Scientist: The starting design is a nanobody against a SHOCT domain-containing protein from Actinomycetota, possibly just one domain of it.

The target sequence is: MGLFNKNPEASNDRREEWSRKKHDKAREKLLKKGVDLDGCLLLDDSIDDGSYEYLLIFQDRVEYISMTVIGRLGKGVEIIPISQISSVSTKKKLGVFEIVQITSSGRVIEFKSDPYNAPKLKSKILELKNATTTETSDSHLPDPSEQLVKLSDLHKAGIITDEEFSAKKAELLKRI

The nanobody sequence is: EVQLVESGGGLVQAGGSLRLSCVASGIDVGDHLMAWYRQPPGNERDWVATIWFSDTEYADSVKGRFTVSRDNAKNTLYLQMNSLEPEDTATYYCWDDLNKIWGQGTLVTVSS

Numbering along each chain sequentially, with no antibody scheme, how does it sit?

Colleague: Every structure here, and every verdict on whether a mutation helps binding, is computed rather than measured. CDR1 and CDR2 meet a target helix carrying R14, R15 and W18, with the binder's D31 forming a salt bridge to R14. CDR2 also covers the target loops around V96 and Y116. CDR3 reaches the target's helical K21, K22 and K25 and its strand residues D45, I47 and Y52.

Scientist: What does T50N do in the binder's CDR2?

Colleague: It is predicted to be neutral. Threonine rests against the target's V96 and F97, while the more polar asparagine keeps only V96. The binder repositions, losing some contacts but gaining others, including a salt bridge from its E57 to the target's K92. These may cancel out, and we keep the starting design.

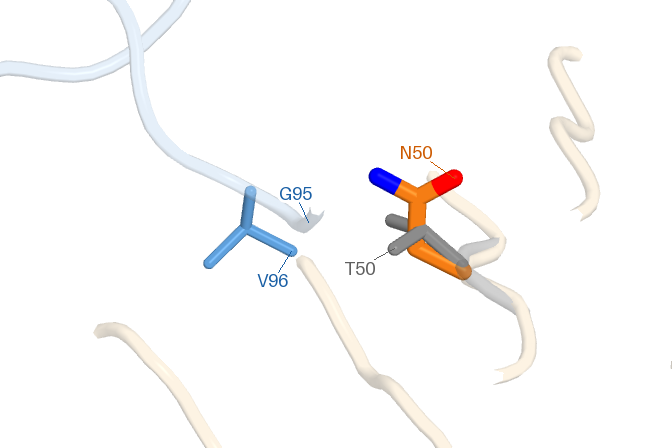
T50N near target G95 and V96, with the old binder laid onto the new pose, the old side chain gray, the new one orange and target residues blue. Each close-up shows one of several predicted models, with close polar atoms joined by dashes; the text counts only contacts that most of the models share.

Scientist: And F53Y in the same loop?

Colleague: That design is predicted to bind more weakly. Phenylalanine lies against the target's R14 and R15, whose long side chains can cradle a ring. Tyrosine adds only a hydroxyl, yet its placement is uncertain, so the cause is unclear.

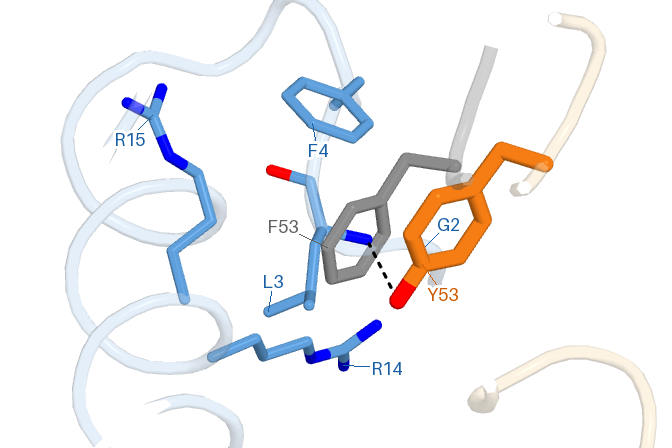
F53Y with target R14, R15 and nearby F4.

Scientist: What about L98F in CDR3?

Colleague: It is predicted to be deleterious. Leucine nestles among the target's K21, K22 and K25, lysines with greasy stems beneath their charges. A rigid ring may fit there less easily, though no reliable pose emerges to show it.

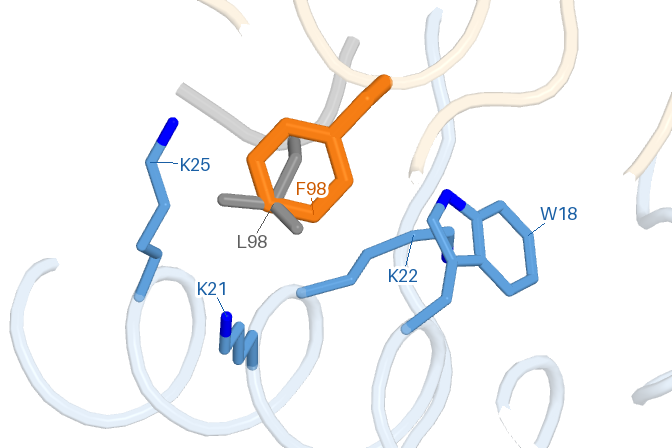
L98F beside target W18, K21, K22 and K25.

Scientist: How does L33A fare in CDR1?

Colleague: The modelled interaction is about unchanged. Alanine still touches the target's W18, as leucine does. The binder's F53 now reaches W18 too, and its G30 backbone hydrogen-bonds to the target's R14, perhaps compensating for the smaller side chain. We retain leucine.

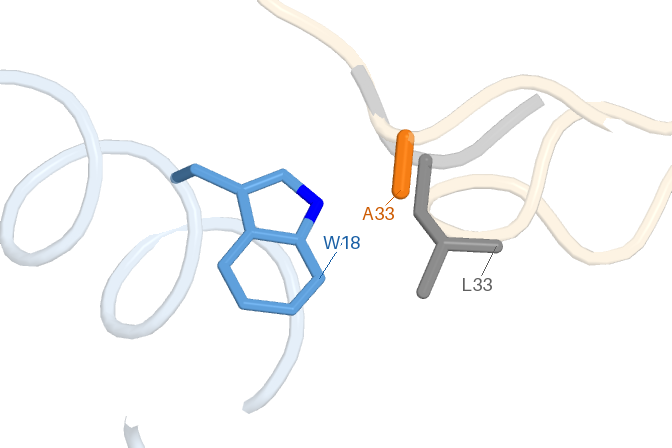
L33A next to target W18.

Scientist: What happens with T50I?

Colleague: It is predicted to diminish binding. Isoleucine might seem suited to the target's hydrophobic V96 and F97, which threonine touches, but it yields no dependable arrangement. Since asparagine is tolerated, some polar character may be useful here.

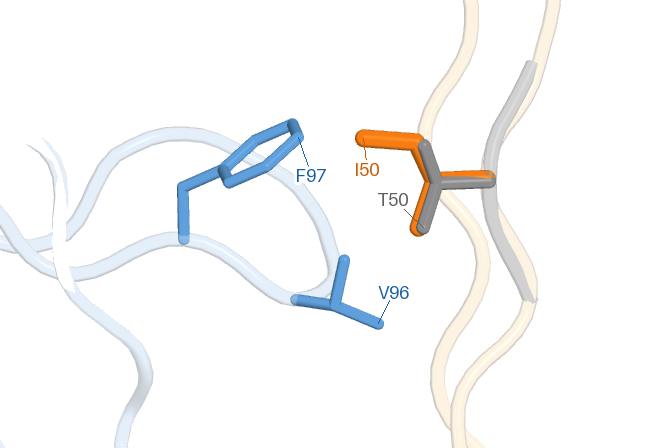
T50I laid onto the earlier design's pose, near target V96 and F97.

Scientist: And K100N in CDR3?

Colleague: The modelled interaction gets weaker. Lysine forms a salt bridge with the target's D45 and leans on its Y52. The new pose is uncertain, but short, neutral asparagine lacks both the charge and the reach, which plausibly explains the loss.

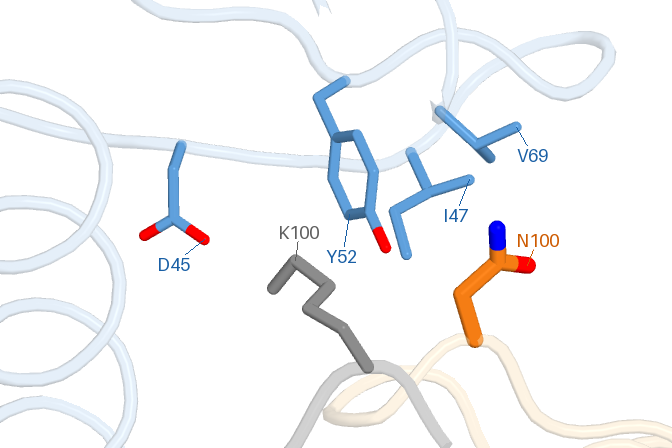
K100N with target D45, I47 and Y52.

Scientist: What does D55W do in CDR2?

Colleague: That design is inferior by the score. Aspartate sits against the target's V96, whereas tryptophan cannot be placed with confidence. The site may not accommodate so much bulk.

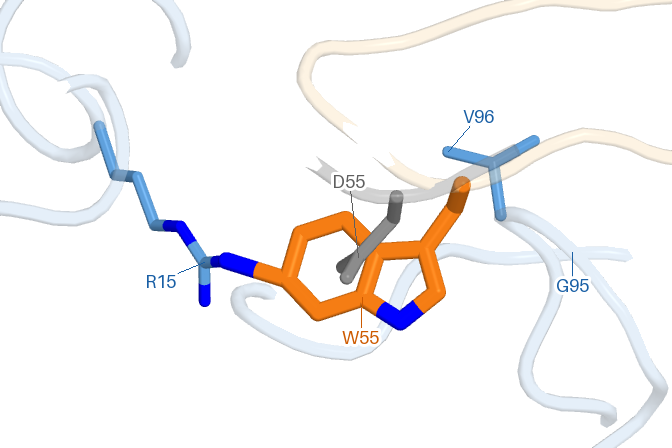
D55W near target R15, G95 and V96.

Scientist: And W52F, also in CDR2?

Colleague: It is predicted to bind more tightly and becomes the best design so far. Tryptophan spans the target's R15, W18, D114, P115 and Y116, while phenylalanine keeps only W18, so the lost contacts hardly explain the gain. The binder's D97 also stops sitting close to the target's D45, and easing that repulsion may contribute.

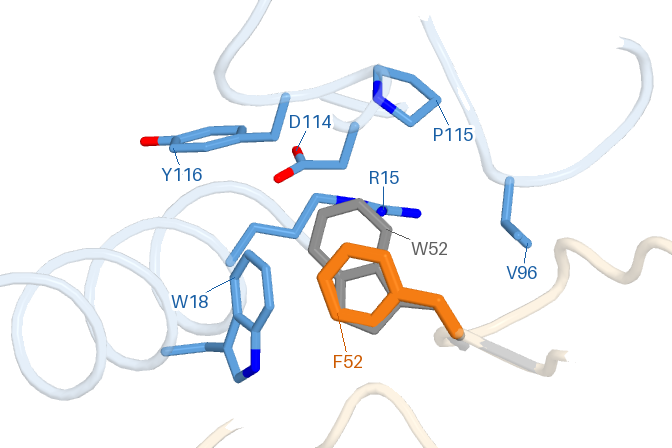
W52F among target R15, W18, D114, P115 and Y116.

Scientist: With F52 carried forward, what about T56N in CDR2?

Colleague: It is predicted to be neutral. Threonine only grazes the target's V96, and asparagine makes no lasting contact, suggesting a peripheral position. Threonine stays.

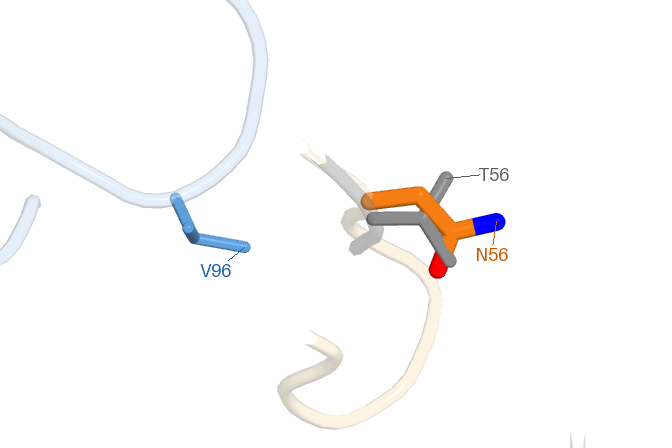
T56N near target V96.

Scientist: How does L33I compare?

Colleague: It is predicted to bind far more weakly. Leucine contacts the target's W18, but its isomer gives no trustworthy pose. As alanine is tolerated in the starting design, shape is a likelier cause than lost bulk: isoleucine branches right beside the backbone and may crowd its neighbours.

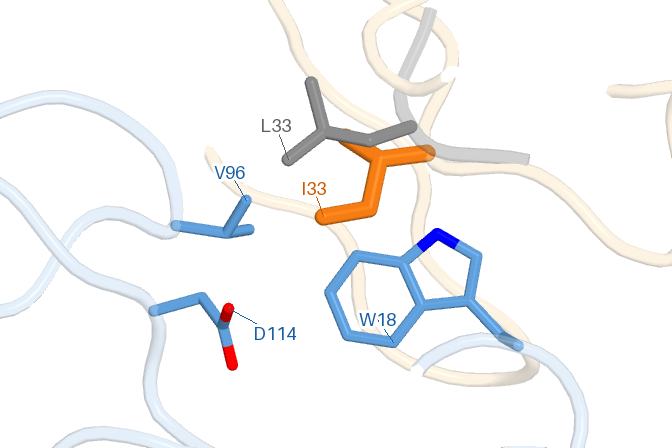
L33I with target W18, V96 and D114.

Scientist: And D97V in the binder's CDR3?

Colleague: It is predicted to boost binding greatly, making this the best design so far. Aspartate merely brushes the target's W18 and K22, while valine settles against its W18 and V96. Replacing a charge with a nonpolar group probably suits this hydrophobic patch. The binder also moves, bringing its H32 onto the target's W18, its L33 onto V96 and its F52 onto Y116, while its T50 eases away from V96.

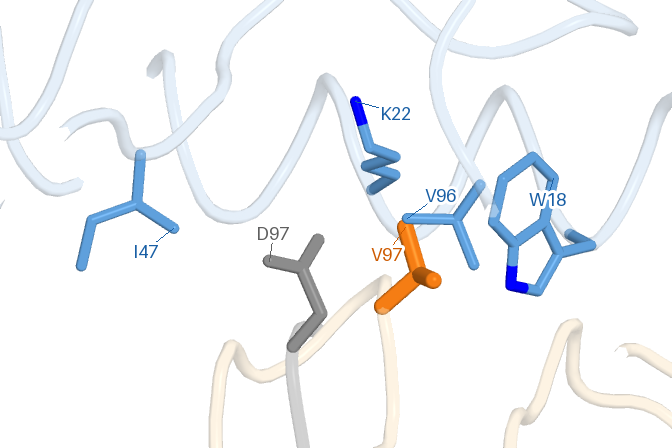
D97V among target W18, K22, I47 and V96.

Scientist: Building on W52F+D97V, what does D55N do?

Colleague: Predicted binding holds steady, so aspartate stays. In this design D55 has a salt bridge to the target's R15, which asparagine only skims. Either that bridge is worth little, or a new contact between the binder's L33 and the target's D114 offsets it.

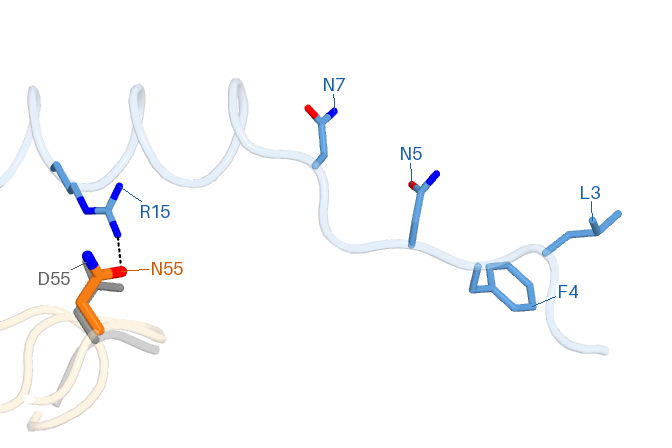
D55N with target R15 and nearby F4, N5 and N7.

Scientist: What about F53S+V97I?

Colleague: The modelled interaction gets much weaker, and the binder has no convincing placement. Serine removes the ring lying against the target's R14 and R15, while isoleucine enlarges the side chain against its W18 and V96. Either or both could be responsible.

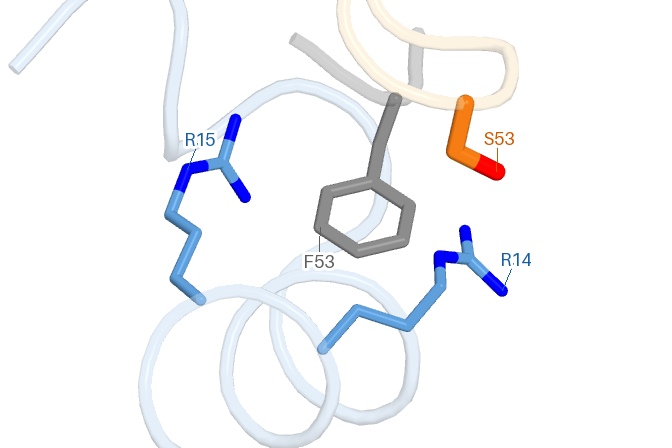
F53S, from the F53S+V97I design, near target R14 and R15.

Scientist: And A35V in CDR1?

Colleague: It is about level by the score, so we keep alanine. Valine makes fuller contact with the target's V96 than alanine does, but the binder's V97 loses its own contact there. One seems simply to replace the other.

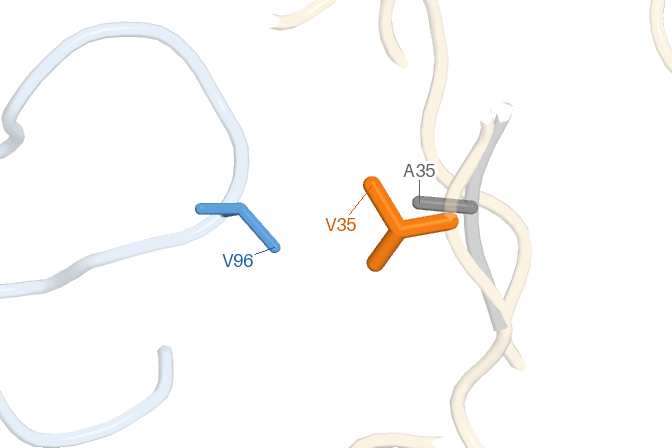
A35V beside target V96.

Scientist: How does L33Y+T50R fare?

Colleague: The pair is predicted to be beneficial and gives the best design so far. Tyrosine keeps leucine's contacts with the target's W18 and V96, extends to D114 and P115, and hydrogen-bonds to the V96 backbone. Where threonine only grazes the target's G95 and V96, arginine lies along V96 and hydrogen-bonds to the G95 backbone. Both combine nonpolar surface with a polar tip, which plausibly suits a loop offering a greasy side chain and exposed backbone. Neither appears alone, so the credit cannot be divided.

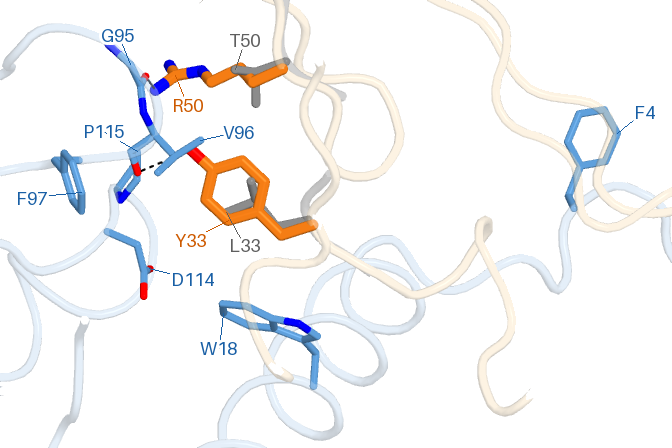
L33Y+T50R with target W18, G95, V96, D114 and P115.

Scientist: From there, what does D31G+H32Y do in CDR1?

Colleague: It is predicted to diminish binding. Glycine gives up aspartate's salt bridge to the target's R14. Tyrosine keeps histidine's contact with the target's W18 and adds a hydrogen bond to R14, but the binder's R50 now sits near the target's like-charged K92. The lost bridge and that repulsion may outweigh the new bond, though neither mutation can be singled out.

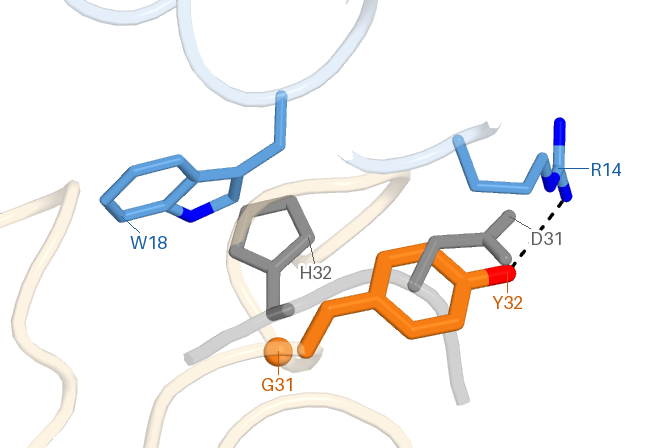
D31G+H32Y with target R14 and W18.

Scientist: Which design is best overall?

Colleague: The one carrying L33Y+T50R+W52F+D97V. It is predicted to bind far more tightly than the starting design, with a confidently modelled interface.

Its sequence is: EVQLVESGGGLVQAGGSLRLSCVASGIDVGDHYMAWYRQPPGNERDWVARIFFSDTEYADSVKGRFTVSRDNAKNTLYLQMNSLEPEDTATYYCWDVLNKIWGQGTLVTVSS

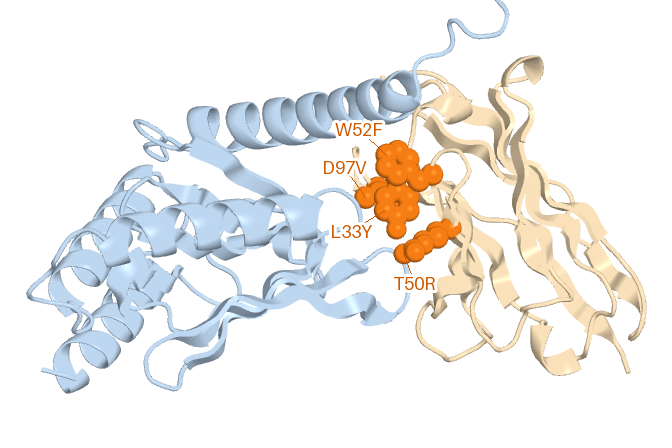
The whole final complex, with the target pale blue, the binder pale orange and side chains that differ from the start as orange spheres.

Scientist: So what does this target want from a binder?

Colleague: The predictions favor close coverage of the target's W18 and V96. On the binder, that means a small hydrophobic residue at 97, phenylalanine over tryptophan at 52, and tyrosine at 33 together with arginine at 50 to hydrogen-bond with the target's loop backbone.

Around that core, they favor keeping the binder's F53 against the target's R14 and R15, L98 against its W18, K21 and K22, and K100 paired with its D45. The binder's D31, opposite the target's R14, also seems worth keeping, though that evidence comes from a double mutation. Binder positions 35, 55 and 56 tolerate modest swaps without gain.

In the binder, the predictions argue against aspartate at 97, isoleucine at 33 or 50, larger rings at 53, 55 or 98, and losing the lysine at 100. Added bulk or hydrophobicity alone is a poor guide, and each side chain appears to need the right shape and polarity for its spot.